# Reshaping a minibinder against a Bet v I/Major latex protein domain

The target is a plant protein containing a Bet v I/Major latex protein domain. Its binding site combines an exposed β-strand edge with a neighbouring helix. All structures and outcomes here come from computer prediction, and real binding may differ.

Target sequence: MSLVGKISTEIGVHATAAKWFNLFATKLHHVQNLTDRVHGTKLHHGEDWHHNESIKHWTYTIDGKVTTCQERIESVDEANKTIIYKLFNGDIDQQFKHFKLIFQAIEKNDGGAIIKWTIEYEKVADEVDPPYGYIEYVHKCTRDIDAHLLKA

Starting binder, 70 residues: PRERKPLYRIDLERDRGGRSARAHITRRRGDSDDYARLLELAPRLLALFDEDGDPSAPFFATIYVEEEED

Structure prediction before any mutation:
Amino acid sequence: MSLVGKISTEIGVHATAAKWFNLFATKLHHVQNLTDRVHGTKLHHGEDWHHNESIKHWTYTIDGKVTTCQERIESVDEANKTIIYKLFNGDIDQQFKHFKLIFQAIEKNDGGAIIKWTIEYEKVADEVDPPYGYIEYVHKCTRDIDAHLLKA
Amino acid sequence: PRERKPLYRIDLERDRGGRSARAHITRRRGDSDDYARLLELAPRLLALFDEDGDPSAPFFATIYVEEEED
């Protein structure tokens, strides 16, 4: 039996795919101000938040518990509005040996967008639950961020 | 790597008129142990439909829980 799994969610939102992608591709540090589930982020290593060698430190809440990780961008595909993040080094290591978070903003013809989050993970042990708490977390963040993007 | 069909699908959608939302869990290929955990997740996702306070348009969501690829 494999410790490896995948969960994805597609969320219908009001702001455009371009606005969503622009936030994550060029203004990632603003996310800490947009949702109450994110408590802070700092540029841990490097000088540019959006360079794939830059390491960010994040503090956030999962299942009511303050949690930490470091994050770096693994790839950016502008044509498909897709960004792949690798999450590591922090409280997240207690549950997951590998954790990849994939963001995609998908345009809708009738306005708004579909925001797709995919988590590809490897658990540290069989008894560890899949990252259901992170699914709830991205749903809350997505709702909060979309509300903010609509006011801009 | 070849993907299998999802073990479970969770659909979140608003009722007619947008006054309330429901979650539906469809077991496609999953076992009953994972179902119990998903029954705990769905109400938390539903609560988010009411908490954000922006009723201008309904959110919908589809969650796919997938089997290991090995």

The binder's third strand pairs with the target strand from Lys6 to Gly12, while its first helix lies against target Tyr132, Glu136 and His139. Each mutant is compared with the reference, the best design so far. Residues belong to the binder unless marked as the target's.

## Asp52→Ser, Phe59→Glu, Ile63→Val and Glu66→Asp

This mutant is superior by the score and becomes the reference. On the third strand, Phe59 lay against target Gly12 and Val13. Glu59 instead makes a backbone hydrogen bond with target Gly12, touches His14 and forms a salt bridge with Lys108, a plausible benefit of an acid near a lysine.

Position 63 trades target Thr9 for Ile135. The shorter Asp66 keeps its backbone bond to target Lys6 but loses the salt bridge, and loop position 52 has no lasting contact either way. No single swap can take the credit.

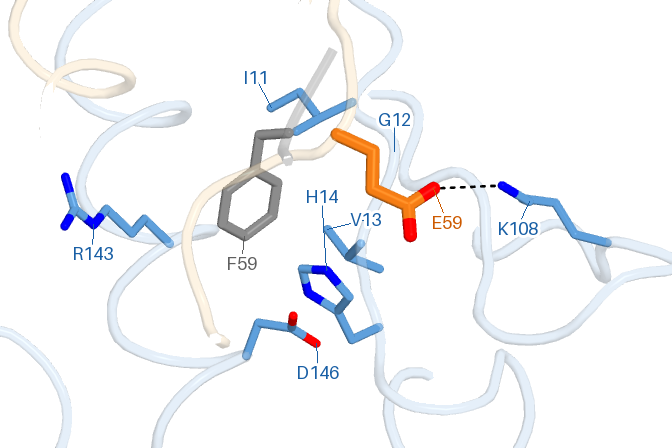
Phe59→Glu near target Gly12, His14 and Lys108, with the old side chain gray, the new one orange and target residues blue. Only one of the repeated predictions is pictured each time, with dashes for its possible hydrogen bonds; only those that persist from model to model count as bonds in the text.

## Leu12→Glu, Arg37→Met, Ala57→Arg and Thr62→Asn

Predicted affinity falls sharply, and the mutant cannot be placed reliably on the target. In the reference, helix residue Arg37 pairs with target Asp129, which methionine cannot do, and Thr62 bonds to the target strand. Leu12 and Ala57 only graze the target, but both become charged. The cause remains unresolved.

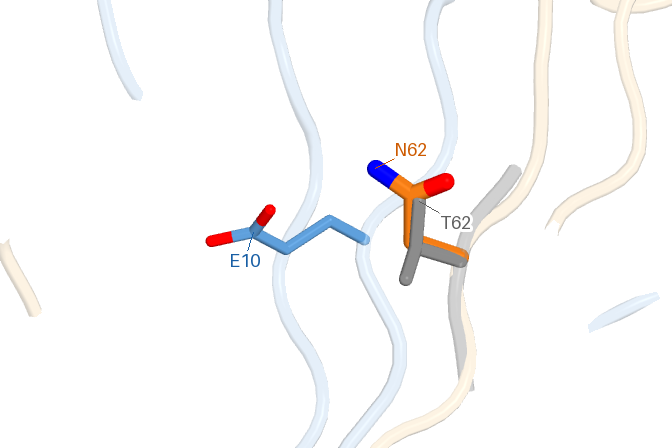
Thr62→Asn beside target Glu10.

## Leu45→Met and Glu68→Val

The modelled interaction gets weaker. Helix residue Leu45 rests on target Glu136 and His139, whereas methionine shifts to Ile135 and His139. At the strand's end, Val68 sits closer to target Val4 and Gly5 than glutamate did. That gain may not make up for a poorer fit between the helices.

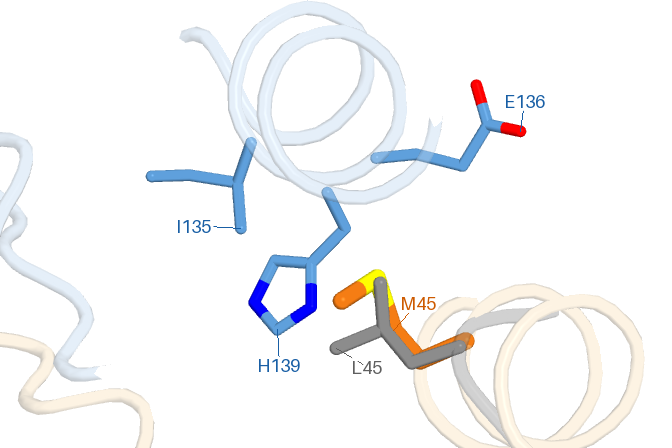
Leu45→Met among target Ile135, Glu136 and His139.

## Tyr64→Gly and Asp66→Pro

These strand swaps are predicted to destabilize the complex. Gly64 keeps the backbone bond to target Ser8 but loses tyrosine's packing and hydrogen bond with Glu10. Pro66 touches target Lys6 but no longer bonds to its backbone. Glycine is flexible and proline lacks an amide hydrogen, so either could loosen the strand pairing.

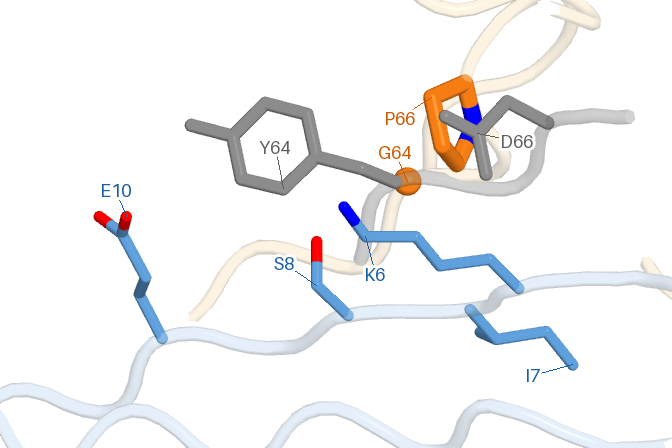
Tyr64→Gly and Asp66→Pro along target Lys6, Ile7, Ser8 and Glu10.

## Leu48→Tyr and Thr62→Lys

The mutant comes out ahead in the prediction, and both swaps carry forward. On the helix, Tyr48 keeps leucine's contacts with target His139, Lys140 and Arg143, and adds hydrogen bonds to target Arg37 and Glu136. A ring with a hydroxyl tip seems suited to this charged surface. Lys62 retains threonine's bonds to target Thr9 and Glu10, so the visible gain is at 48, though neither swap is tested alone.

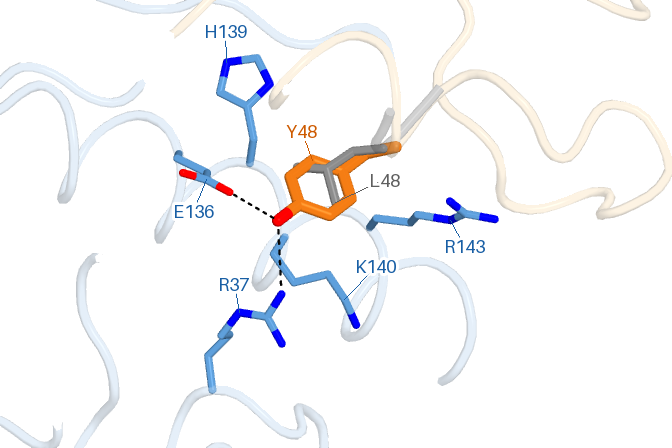
Leu48→Tyr with target Arg37, Glu136, His139, Lys140 and Arg143.

## Glu51→Lys and Phe60→Met

This pair is inferior by the score. Strand residue Phe60 covers target Gly12 and Ile114, while methionine keeps only the backbone bond. A flat ring probably fills the space over a glycine better than a flexible chain. In the loop, Glu51 had no persistent contact, and Lys51 brings a positive charge against target Arg143.

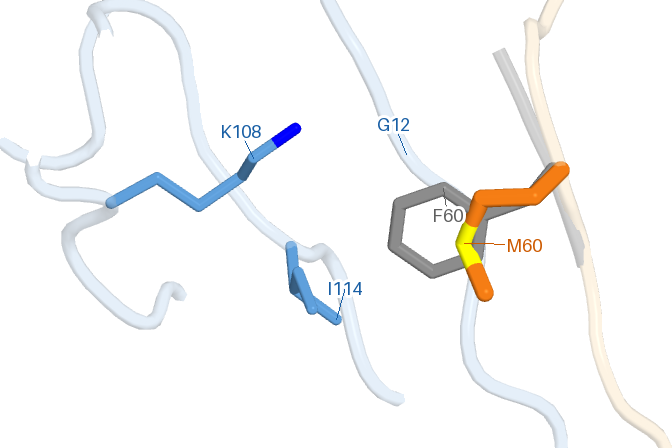
Phe60→Met near target Gly12, Lys108 and Ile114.

## Leu41→Gln and Ala47→Val

The modelled interaction gets much weaker, leaving no trustworthy binding pose. Leu41 lay against target Tyr132, and Ala47 only brushed target Arg143. Glutamine puts a polar amide at a hydrophobic contact, while β-branched valine is less suited to a helix than alanine. Either could contribute.

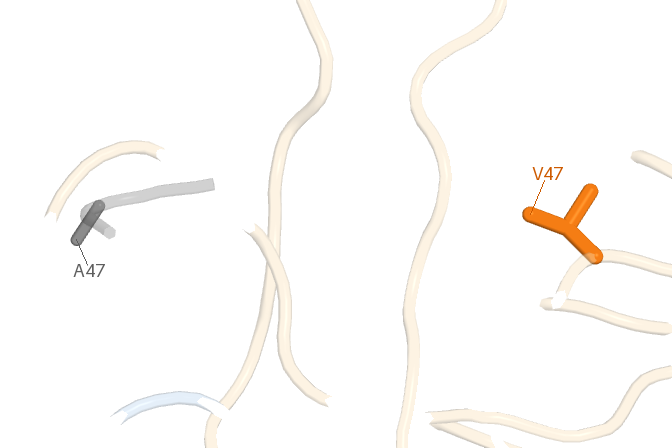
Ala47→Val, with the mutant laid onto the earlier design's pose and no target residue close enough to draw.

## Asp31→Ala and Tyr48→Gln

Predicted affinity is essentially unchanged, so the reference stays. Loop position 31 has no regular target contact with either residue. Gln48 loses the hydrogen bonds to target Arg37 and Glu136 but holds on to His139, Lys140 and Arg143. Those two bonds therefore appear dispensable, although new contacts from Asp34 and Leu45 may compensate.

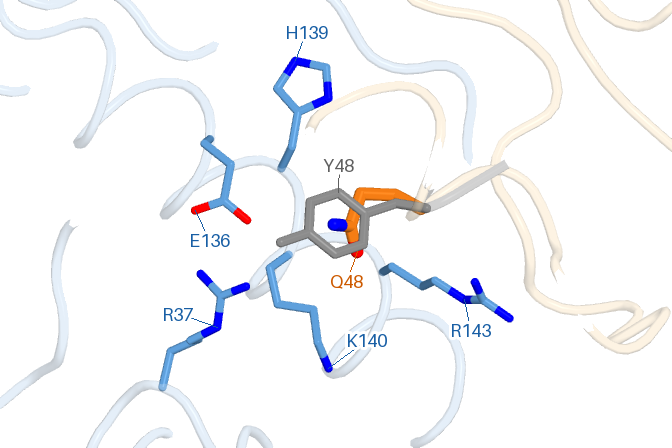
Tyr48→Gln with target Arg37, Glu136, His139, Lys140 and Arg143.

## Glu59→Leu and Glu67→Gln

The mutant draws about level in the prediction and is not adopted. Leu59 gives up a hydrogen bond to target His14, but still touches it and keeps the backbone bond to Gly12. Gln67 loses a salt bridge with target Lys6. Neither strand acid seems essential here.

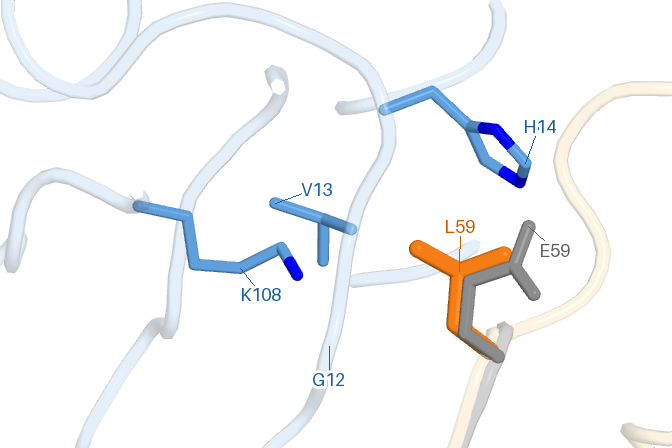
Glu59→Leu near target Gly12, Val13, His14 and Lys108.

## Phe60→Arg and Tyr64→Thr

Predicted affinity falls. Both positions keep their backbone bonds, but Arg60 loses the packing on target Gly12 and Ile114, and Thr64 loses that on target Glu10. Arginine also brings a like charge near target Lys108. Strand pairing apparently benefits from side-chain packing across it.

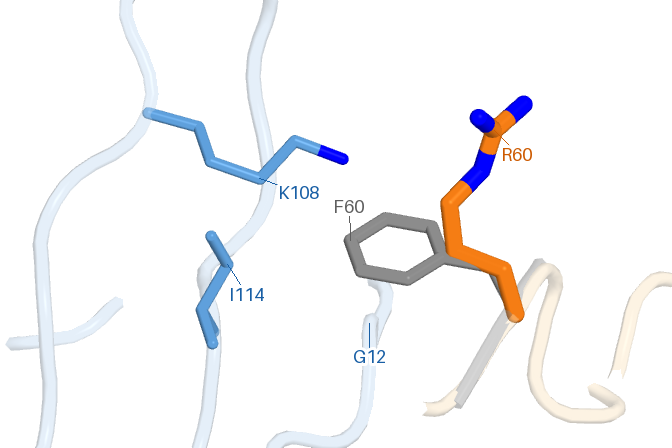
Phe60→Arg near target Gly12, Lys108 and Ile114.

## Leu38→Val, Arg44→Tyr, Ser56→Thr and Lys62→Thr

This combination comes out behind in the prediction. Helix residue Arg44 forms salt bridges with target Asp63 and Glu136, and neutral tyrosine loses both, making it the likeliest cause. Val38 still meets target Tyr132, and Thr62 keeps its backbone bonds. In the loop, Thr56 adds target Leu150 to the existing contact with Ala147.

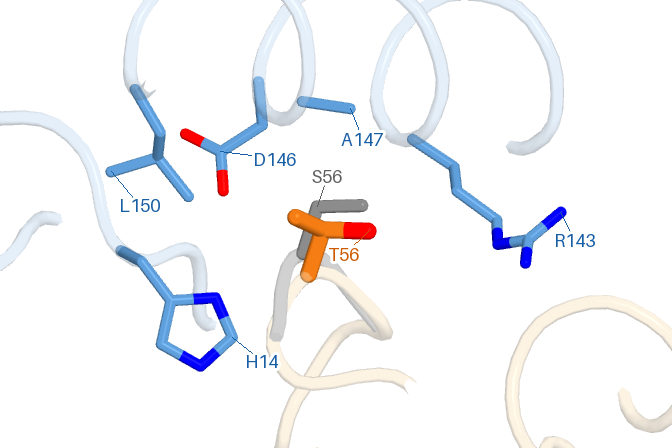
Ser56→Thr near target Arg143, Ala147 and Leu150.

## Arg4→Trp and Lys62→Ser

Predicted affinity rises greatly, and this mutant becomes the reference. On the first strand, Arg4 sat near two like charges, target Lys6 and Lys116. Tryptophan removes that repulsion and lays its ring over target Val4, Gly5 and Lys6. Nearby, Asp66 gains a salt bridge with target Lys6, and Glu68 a backbone bond with target Val4, extending the strand pairing.

Ser62 makes the same bonds as lysine. The contacts thus point to Trp4, although serine may share the credit.

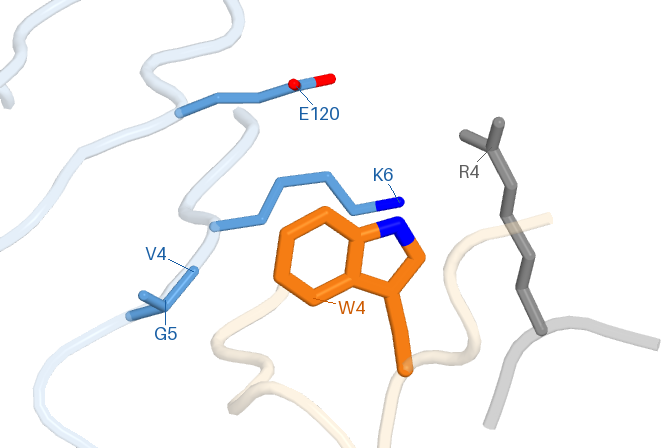
Arg4→Trp near target Val4, Gly5, Lys6 and Glu120, with the old binder laid onto the new pose.

## Arg37→Lys and Leu41→Gln

The mutant is far inferior by the score. Lys37 loses arginine's salt bridge with target Asp129 and its packing on Tyr132. Gln41 still touches target Tyr132 but leaves Glu136. Both mutants with Gln41 fare very poorly, suggesting that this helix position needs a nonpolar side chain.

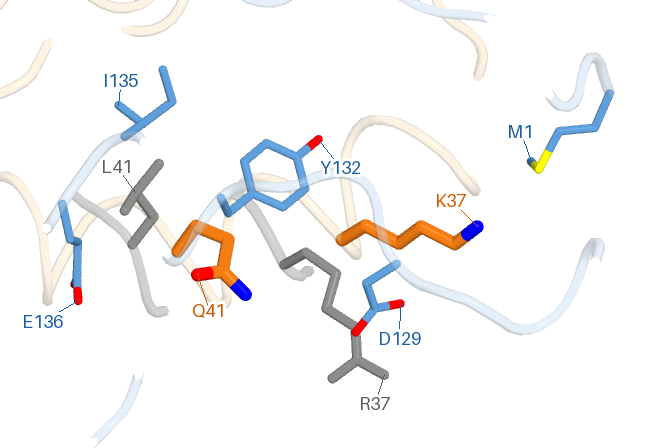
Arg37→Lys and Leu41→Gln near target Asp129, Tyr132 and Glu136.

## Leu45→Phe and Glu51→Phe

These swaps are predicted to destabilize the complex severely. Phe45 gains target Ile135 but loses His139, perhaps because the ring fits badly between the helices. In the current reference, Glu51 forms a salt bridge with target Arg143, which Phe51 abandons without finding another partner.

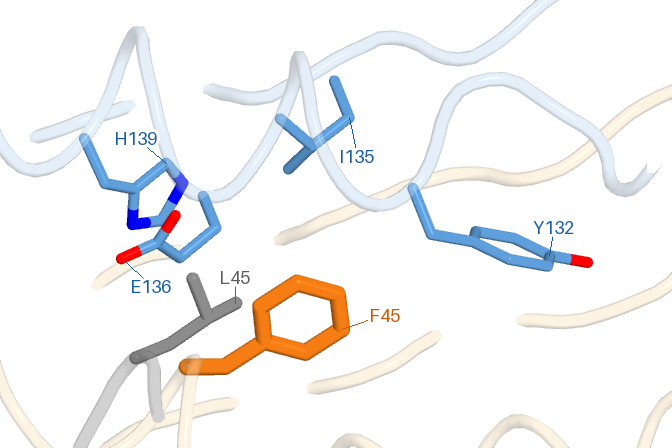
Leu45→Phe among target Tyr132, Ile135, Glu136 and His139.

## Tyr48→Trp and Glu67→Tyr

The mutant comes out far behind in the prediction. Trp48 still hydrogen-bonds to target Glu136 but loses the packing on His139 that leucine, tyrosine and glutamine all made, so it may be too bulky. Tyr67 keeps target Met1 but loses Ser2, and neighbouring Glu68 loses its backbone bond to target Val4.

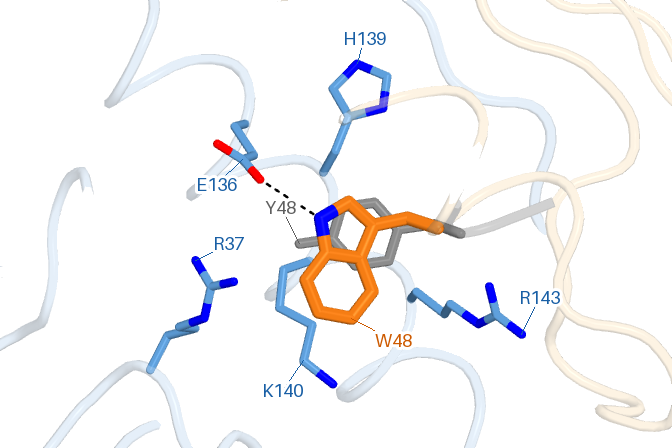
Tyr48→Trp with target Arg37, Glu136, His139, Lys140 and Arg143.

## Leu45→Met and Pro55→Glu

The modelled interaction gets markedly weaker. Met45 again retains target His139 and loses Glu136. Glu55 preserves the backbone bond to target His14, though removing proline may make the loop more flexible. These small contact changes do not explain the size of the drop.

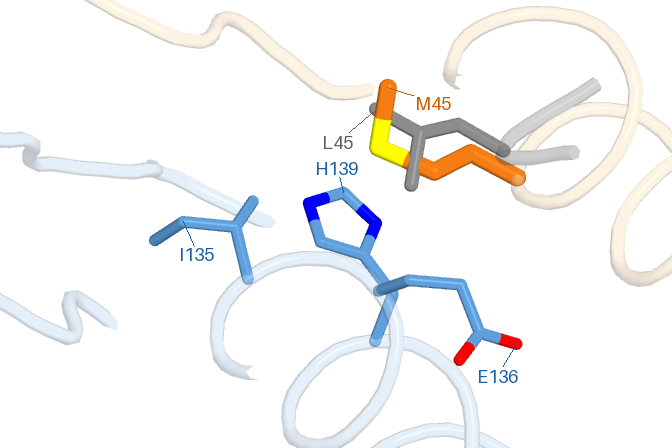
Leu45→Met among target Ile135, Glu136 and His139.

## Glu51→Arg and Ser62→Leu

Predicted affinity falls steeply. Arg51 breaks the salt bridge with target Arg143 and reverses the charge, which may be repulsive. Leu62 keeps the backbone bonds to target Thr9 and Glu10, so its contacts reveal no cost of its own.

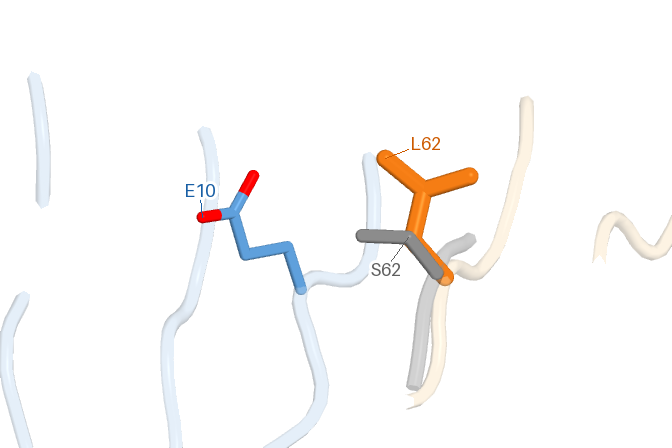
Ser62→Leu beside target Glu10.

## Arg44→Ile and Phe60→Met

The pair is predicted to destabilize the complex. Ile44 touches target Glu136 but cannot form salt bridges with it or Asp63. Met60 loses the ring's contacts with target Gly12, Lys108 and Ile114. Both losses echo earlier mutants, and their shares cannot be separated.

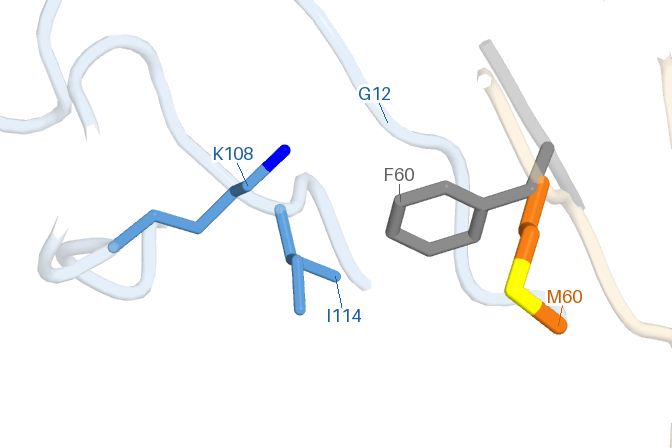
Phe60→Met near target Gly12, Lys108 and Ile114.

## Arg37→Lys, Phe60→Arg, Ala61→Ser and Glu68→Asp

This mutant is inferior by the score. Here Lys37 keeps the salt bridge with target Asp129, so lysine alone need not break it, and Asp68 retains its contacts with target Val4. The damage probably lies in the strand. Arg60 loses both its packing and its backbone bond to target Gly12, while polar Ser61 only skims target Ile11, against which alanine had packed.

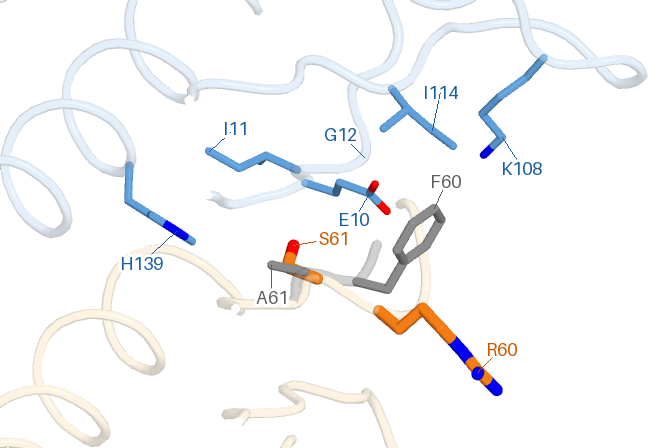
Phe60→Arg and Ala61→Ser near target Ile11, Gly12, Lys108 and Ile114.

## The resulting design

The best design overall is the Arg4→Trp and Lys62→Ser mutant, which is far superior to the start by the score and has a confidently predicted interface. It also carries Tyr48, Ser52, Glu59, Val63 and Asp66.

Final binder: PREWKPLYRIDLERDRGGRSARAHITRRRGDSDDYARLLELAPRLLAYFDESGDPSAPEFASVYVDEEED

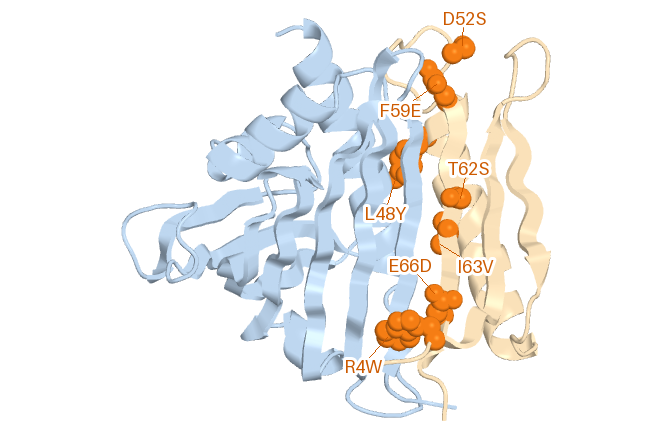
The final complex, with the target pale blue, the binder pale orange and side chains that differ from the start as orange spheres.

## What this target wants from a binder

Because the swaps come in groups, these preferences are inferences. The predictions favor a continuous strand at positions 59 to 68, paired with the target from Val4 to Gly12. They favor Phe60 over target Gly12 and Ile114, and a nonpolar residue at 61 against target Ile11. Tyr64 fares better than smaller replacements, and Ser62 accompanies the best result. Beside target Lys6, tryptophan at position 4 is preferred to arginine.

On the helix, the predictions favor Leu41 against target Tyr132 and Leu45 spanning target Glu136 and His139. Position 48 accepts tyrosine or glutamine. Charges should complement the target, with a basic residue at 37 for Asp129, Arg44 for Asp63 and Glu136, and an acid at 51 for Arg143.

The predictions argue against glycine or proline within the pairing strand, a polar residue at 41, oversized rings at 45 and 48, loss of the ring at 60, and positive charges facing target Lys6 or Arg143.